Antibody Fv designs against an Xre/MbcA/ParS-like antitoxin domain

A helical tyrosine near the target's C-terminus stood out in this site, surrounded in the starting model by side chains from both antibody chains. The target was the antitoxin Xre/MbcA/ParS-like toxin-binding domain-containing protein from Fluviicola sp. RIFCSPHIGHO2_12_FULL_43_24, possibly just one domain of it. All structures and changes in binding described here were computed, not measured.

Target: MIGQKHIFKNIPNSMNDTDILMHLQGEKVNWEYVQTLKESTQFKDEVLSGWLNVSVKTFRSYKKPDQEIDINIKEHVLLLLSLVQHGKKIFRSMEKFGEWLNSENFYFNKKAPIDYLKTITGIRFIDDRLTAMEYGDNV

Starting design: VH: QVKLVESGGGVVQPGRSLRLSCEASGFTFSDYGMHWVRQAPGKGLEWVAVIRAKGNKKYYADSVKGRFTISRDNSKNTVFMQMDSLRAEDTAVYYCHRLRVTGNYLESYWGQGTLVTVSS VL: DIQMTQSPSTLSASVGDRVTITCRASQFIYDLVAWYQQKPGKAPKLLIYKADTLESGVPSRFSGSGSETHFTLTISSLQPDDVATYYCQEVFYIPPTFGQGTKVEIK

The two are predicted to dock like this:
Amino acid sequence: MIGQKHIFKNIPNSMNDTDILMHLQGEKVNWEYVQTLKESTQFKDEVLSGWLNVSVKTFRSYKKPDQEIDINIKEHVLLLLSLVQHGKKIFRSMEKFGEWLNSENFYFNKKAPIDYLKTITGIRFIDDRLTAMEYGDNV
Amino acid sequence: QVKLVESGGGVVQPGRSLRLSCEASGFTFSDYGMHWVRQAPGKGLEWVAVIRAKGNKKYYADSVKGRFTISRDNSKNTVFMQMDSLRAEDTAVYYCHRLRVTGNYLESYWGQGTLVTVSS
Amino acid sequence: DIQMTQSPSTLSASVGDRVTITCRASQFIYDLVAWYQQKPGKAPKLLIYKADTLESGVPSRFSGSGSETHFTLTISSLQPDDVATYYCQEVFYIPPTFGQGTKVEIK
Repeated sequence: MIGQKHIFKNIPNSMNDTDILMHLQGEKVNWEYVQTLKESTQFKDEVLSGWLNVSVKTFRSYKKPDQEIDINIKEHVLLLLSLVQHGKKIFRSMEKFGEWLNSENFYFNKKAPIDYLKTITGIRFIDDRLTAMEYGDNV
Repeated sequence: QVKLVESGGGVVQPGRSLRLSCEASGFTFSDYGMHWVRQAPGKGLEWVAVIRAKGNKKYYADSVKGRFTISRDNSKNTVFMQMDSLRAEDTAVYYCHRLRVTGNYLESYWGQGTLVTVSS
Repeated sequence: DIQMTQSPSTLSASVGDRVTITCRASQFIYDLVAWYQQKPGKAPKLLIYKADTLESGVPSRFSGSGSETHFTLTISSLQPDDVATYYCQEVFYIPPTFGQGTKVEIK
């Protein structure tokens, strides 16, 4: 009997459009994905719903077994999970990655990396920066 | 006090191999990714390859992919580039480069370069 | 990979002239660009990082500006010691890409 899969096992550190499409076709992206995002990041519902551009009420409704999640929200959640996995690998902990996400950065025009997570383009922008940091190493 | 010293350049015929070395001092080498950058005579700077601090990820310019191999020995503070199937177009000064963006500034340190000449 | 398009390729000016060199990135790189000076037979020397921040020890006649995709290096009053080739490099992505260079000469 295969036990409950850890969501992160099937999510690469970087997801291109094909990876997202394949994942959405092969897996049910439901509340378990959203819950994994909450638990791994420890961000509040207000923050996460703000990134996904939904009300807190709508966000919390995703717990319901019969609640469908819009395809755009599923895509956004997958990319956030991929970003979290990538950031945790680089910073060695979610605590340190969270600190980096919330810090105003000199090279982001004094905006924090977390301010870019409302859009797919912003998430990819931050992920590309994380990739470059891997090669200069961030320790 | 950061110091990078390249060696292993020379004159070789097309199709032959060379191994470049870059010996580092003045910093904790094992904490930093390392790059190779080359410059053909009279031409611009061309990025060639990078290796992560632990050596577990590498990336290459398309022009050298499959022919060049970057590696490192952190116990010797040395990054290497094995250059196989050399072509005339690979003739260049090869620089070792430590490049890292920090929150406050850019770390950009260069060696003096080693010349590789590929000719008949 | 992104492209850094540097112009002009060569520039000839008189001592005391204001000189401007440009780089355009093919993708958004915010302000993560460096400018280098290189003299013959020498390694590149960092002049400017983060688009507009002068490296320690670099003369104040050098300045940088720009953000996002459009960047400039300016020499407010060209001196004989400034005869060199100048390169931009984006440091946002992997690989970190160079412009093709601008050779600055005195008439």

Numbering is sequential along each chain. Antibody residues carry VH or VL, and unprefixed residues, such as that tyrosine, Y135, belong to the target. Each variant was built on the best design so far and compared with it.

VH R100G removed a CDR-H3 arginine that lay against G136 and hydrogen bonded to the D137 backbone. When it was modeled, the complex was greatly destabilized, and no reliable binding arrangement emerged. Glycine probably cost both the reach to the target's tail and some loop stiffness.

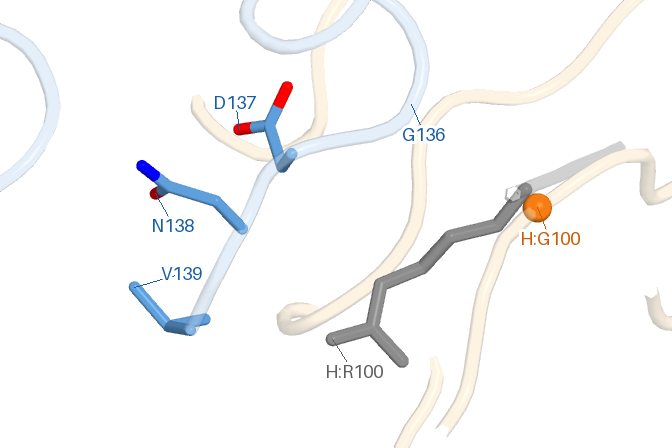
VH R100G near G136, D137, N138 and V139, overlaid on the earlier pose, with the old side chain gray, the new one orange and target residues blue. Each close-up shows one of several predicted models, with close polar atoms joined by dashes; the text goes by what most predictions agree on, which may be fewer bonds.

VH A53P changed a CDR-H2 alanine that rested on D137 and hydrogen bonded to it through its backbone. The predicted verdict was strongly detrimental. The variant could not be placed with confidence. Proline has no backbone NH to offer a carboxylate, which may explain the loss.

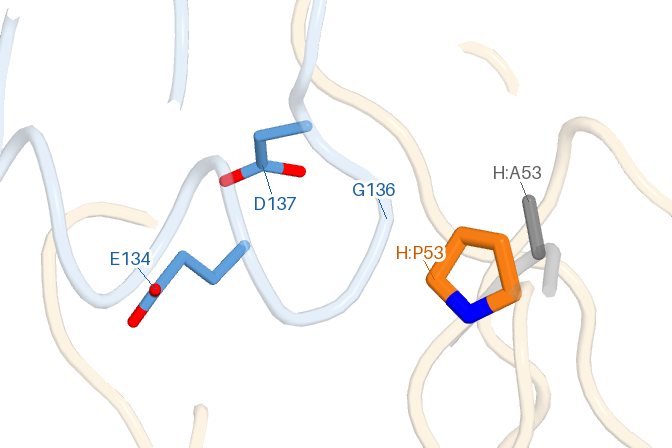
VH A53P near E134, G136 and D137.

VH R100S + VL Y93H replaced the same arginine along with a CDR-L3 tyrosine that contacted D128. Relative to the best design so far, predicted binding deteriorated sharply, leaving no trustworthy model of the complex. Shortening the arginine was a plausible cause, given the glycine result, but the histidine could have contributed.

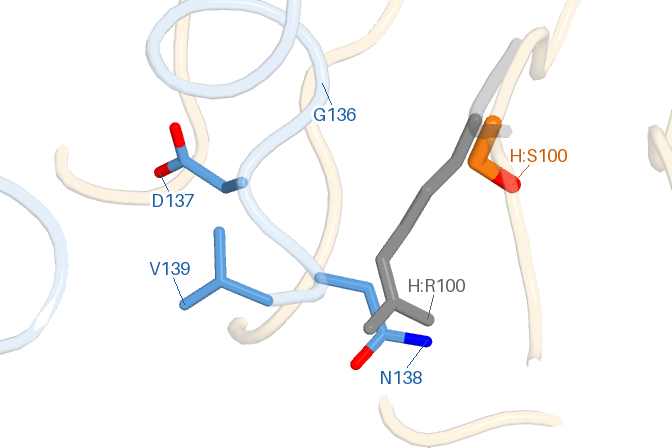
VH R100S near G136, D137, N138 and V139.

VL F28D altered a CDR-L1 phenylalanine that only grazed F125. In short, the prediction was much worse, with no convincing placement on the target. A carboxylate may be unwelcome beside this aromatic surface, although so faint a contact hardly explained so large an effect.

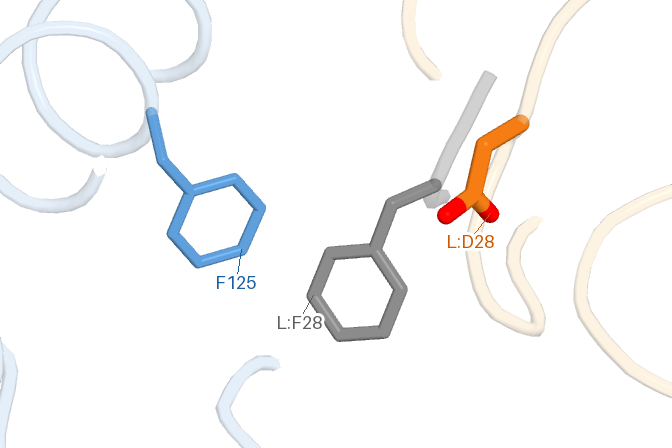
VL F28D near F125.

VL L32F enlarged a CDR-L1 leucine that sat against Y107. When it was modeled, the complex was stabilized, and the edit was carried forward. The new ring kept Y107 and reached F125 and R129, probably filling the space between them better. Nearby, VL Y49 and the VH G103 backbone engaged F106, and VL K50 hydrogen bonded to N109. These gains apparently outweighed the loss of VL Y30's contact with Y107 and of those from VH V101 and VL V91 to R129.

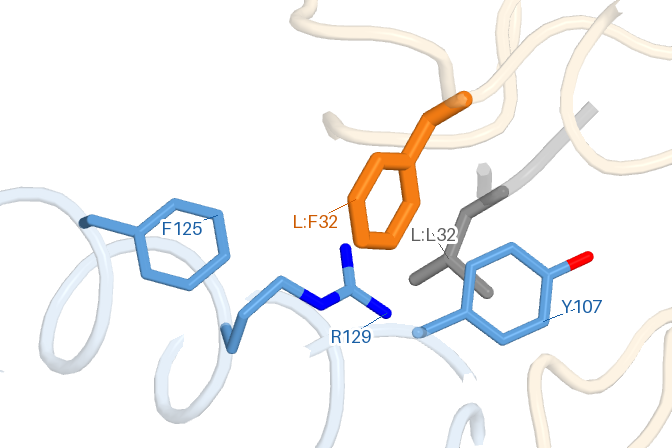
VL L32F near Y107, F125 and R129.

VH G33N added a side chain to a CDR-H1 glycine that brushed Y135 and G136. The computed verdict was heavily detrimental. No dependable complex was obtained, perhaps because the target's backbone passed too close to leave room for asparagine.

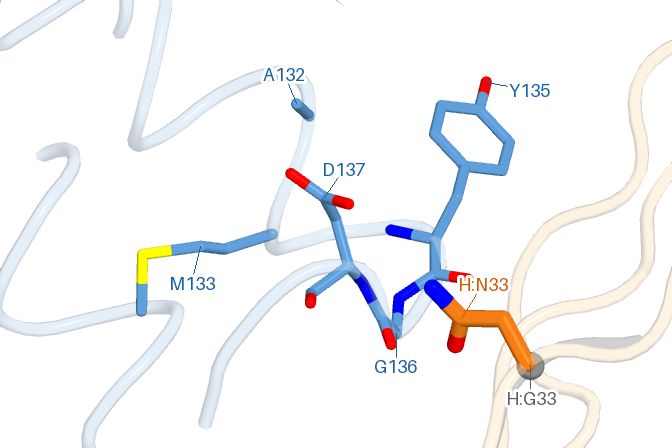
VH G33N near A132, M133, Y135, G136 and D137, overlaid on the earlier pose.

VH L99R put a positive charge in place of a CDR-H3 leucine in marginal contact with G136 and D137. Predicted binding fell far below that of the best design so far, and the binding arrangement became uncertain. Despite the acidic residue nearby, arginine may have disturbed the packing at the base of the loop.

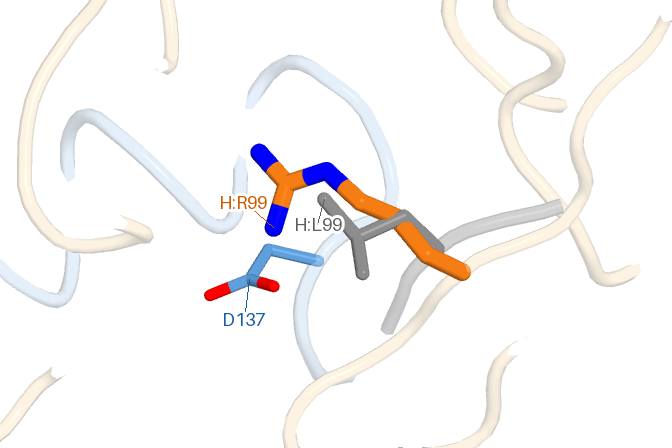
VH L99R near D137, overlaid on the earlier pose.

VH K57I + VL I94F changed two residues that leaned on Y135. The CDR-H2 lysine also formed a salt bridge with E134, while lying near the like charge of K89. In a word, the prediction was worse. VL F94 still met Y135 and VL V91 regained its backbone bond to R129, but VH I57 only skimmed K89, E134 and Y135. Losing the salt bridge probably cost more than relieving the repulsion gained, though the edits were not tested separately.

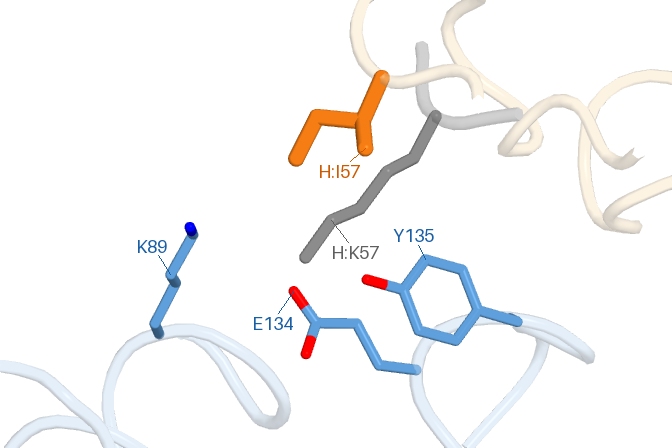
VH K57I near K89, E134 and Y135.

VH L99G + VH V101N altered the same leucine and a CDR-H3 valine that contacted Y107 and D137, with a backbone hydrogen bond to the latter. When the pair was modeled, the complex was severely destabilized and had no well-defined geometry. Removing both hydrophobic side chains may have loosened the loop and weakened its fit against Y107.

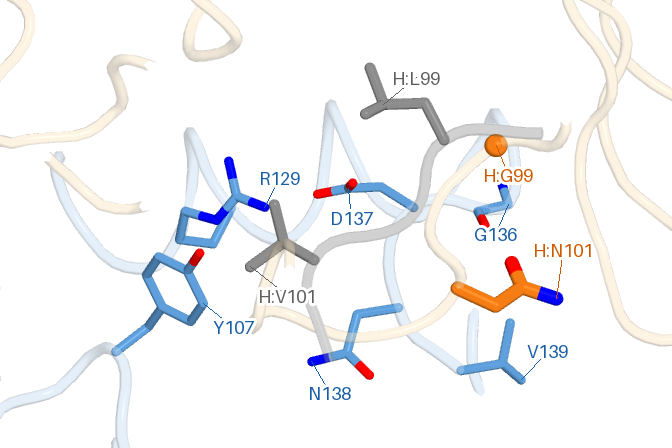
VH L99G + VH V101N near Y107, R129, G136, D137, N138 and V139, overlaid on the earlier pose.

VH T102G + VH L106W changed two peripheral CDR-H3 residues. The threonine lightly touched N105, Y107 and N138, and the leucine just reached Y107. The predicted verdict was strongly detrimental, without a credible bound structure. Those slight contacts did not explain it; a change in loop shape from either edit was possible.

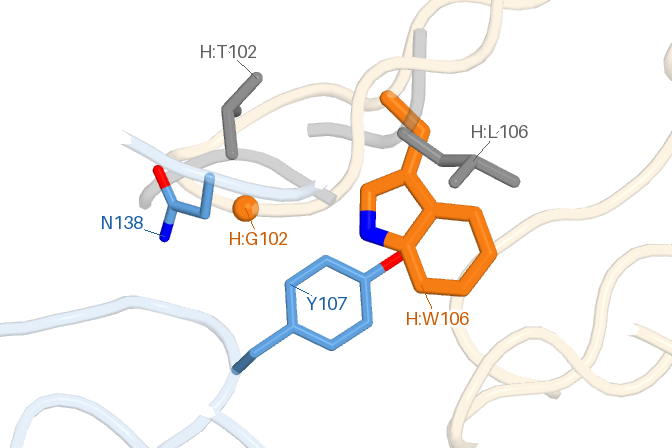
VH T102G + VH L106W near Y107 and N138, overlaid on the earlier pose.

VH R100Y put an aromatic ring in place of the arginine, which by then lay against D137 and N138. Relative to the best design so far, predicted binding deteriorated. Tyrosine nevertheless covered G136, D137 and N138 and hydrogen bonded to the N138 backbone. Taken with the glycine and serine variants, this suggested that bulk helped hold the tail, while arginine's charge better suited its acidity.

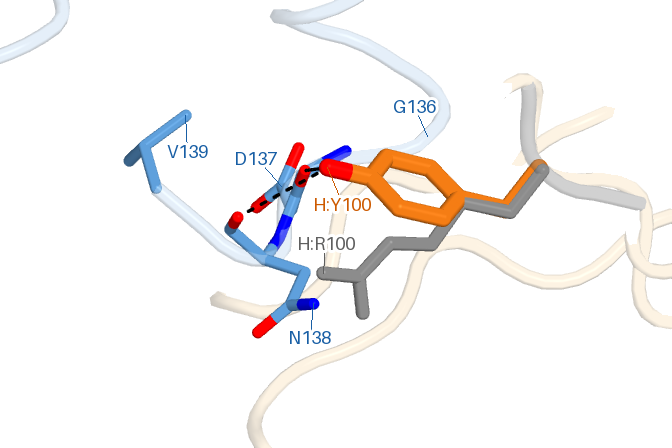
VH R100Y near G136, D137, N138 and V139.

VH V101K introduced a long, charged side chain at the valine between Y107 and D137. In short, the prediction was far worse, and the antibody found no reliable position. Lysine might have been crowded there or repelled by R129. As with the asparagine variant, the site seemed to prefer something compact and nonpolar.

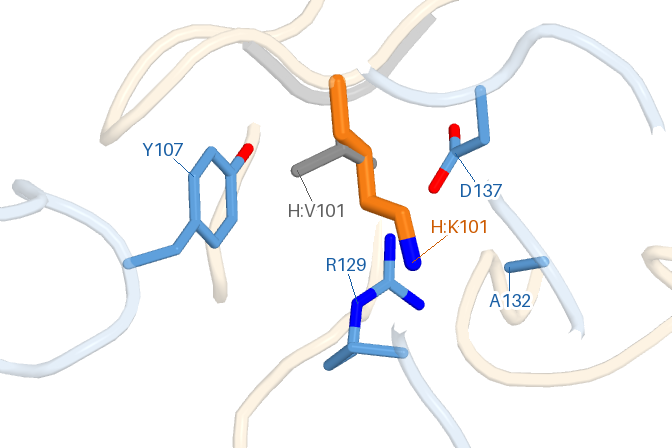
VH V101K near Y107, R129, A132 and D137, overlaid on the earlier pose.

VH D31S + VL Y93K replaced a CDR-H1 aspartate with no consistent target contact and the tyrosine that now only brushed D128. When they were modeled, the complex was stabilized, and both edits were kept. VH S31 formed a backbone-to-backbone hydrogen bond with N138, and VL K93 settled against D128. VH R100 bonded to the N138 backbone, VL Y30 met Y116 and VL V91 recovered its bond to R129, although VL F32 lost F125. Both edits plausibly suited the acidic surface, one by removing negative charge and the other by adding positive charge, but their shares were unknown.

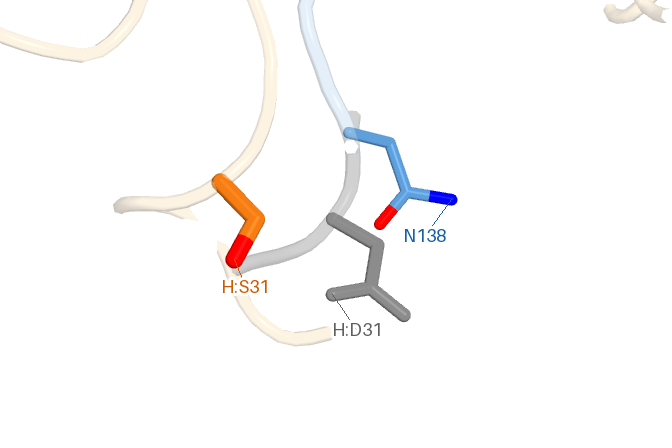
VH D31S near N138.

VH G103D + VL D31T changed the CDR-H3 glycine whose backbone bonded to that of F106, and a CDR-L1 aspartate at the fringe of Y107 and N109. The computed verdict was beneficial, so both were carried forward. VH D103 gave up the backbone bond and kept only a faint contact with F106, while VL T31 hydrogen bonded to the Y107 backbone. Threonine's hydroxyl can donate to a carbonyl, as a charged aspartate cannot. That may have helped, though neither edit was isolated.

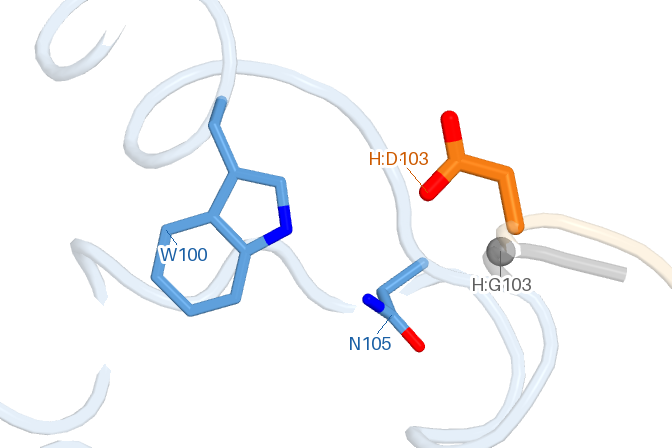
VH G103D near W100 and N105.

VH A53V + VL Y49L altered the alanine bonded to D137 and a framework tyrosine resting on F106. Relative to the best design so far, predicted binding deteriorated. VL L49 still contacted F106, but VH V53 lost D137 and only grazed G136. VH V101 picked up D137 and N138, while VH S31 and VH Y32 let go of N138. The branched valine may have displaced the tail, consistent with proline also being disfavored there, although the lost aromatic ring could have mattered too.

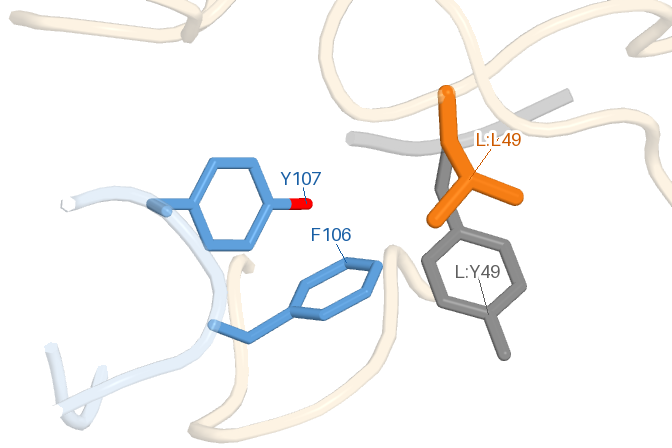
VL Y49L near F106 and Y107.

VH N104M changed a CDR-H3 asparagine at the edge of F106. In a word, the prediction was neutral, and the edit was not kept. Methionine packed against F106, but VH R100 lost its bond to the N138 backbone, so gain and loss may have canceled.

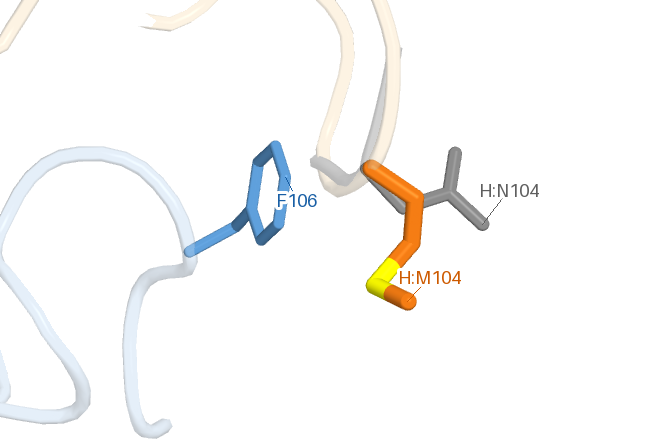
VH N104M near F106.

The best design overall carried VH D31S + VH G103D + VL D31T + VL L32F + VL Y93K. It was predicted to bind far better than the start, with a confidently modeled interface in which VL K93 formed a salt bridge with D128.

Final design: VH: QVKLVESGGGVVQPGRSLRLSCEASGFTFSSYGMHWVRQAPGKGLEWVAVIRAKGNKKYYADSVKGRFTISRDNSKNTVFMQMDSLRAEDTAVYYCHRLRVTDNYLESYWGQGTLVTVSS VL: DIQMTQSPSTLSASVGDRVTITCRASQFIYTFVAWYQQKPGKAPKLLIYKADTLESGVPSRFSGSGSETHFTLTISSLQPDDVATYYCQEVFKIPPTFGQGTKVEIK

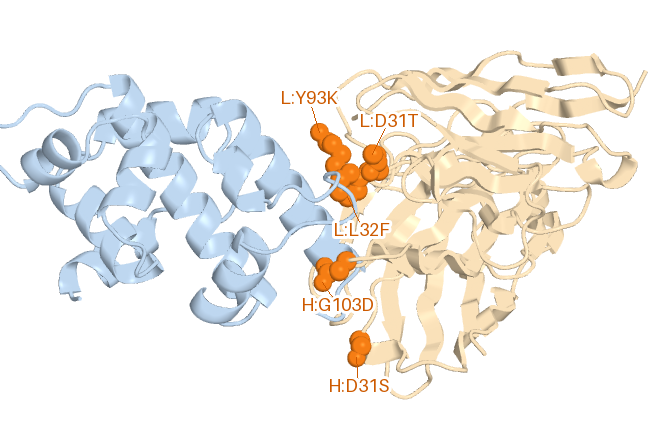
The whole final complex, with the target pale blue, the antibody pale orange and side chains that differ from the start as orange spheres.

The predictions favored aromatic packing on the surface formed by F106, Y107, F108, Y116, F125 and R129. It came from VL F28, VL Y30, VL F32, VL Y49 and VL F92, and phenylalanine at VL 32 was the one gain traced to a single edit. Y135 was enclosed by VH V50, VH R52, VH K57, VH Y59 and VL I94.

At the acidic residues, the models favored long, positive side chains: VH R52 for E134 and D137, VH K57 for E134, VL K93 for D128, and VH R100 along the tail. Close backbone contacts went with small residues at VH S31, VH G33 and VH A53, while VL T31 offered a hydroxyl to the Y107 backbone and VH V101 a compact, nonpolar contact with its side chain.

The predictions argued against enlarging VH 33 or VH 53, replacing VH R100, or putting an acid at VL 28. Positive charge was not favored everywhere, as VH 99 and VH 101 showed. No variant that edited VH 99 to VH 102 improved predicted binding, so that stretch of CDR-H3 appeared best left intact.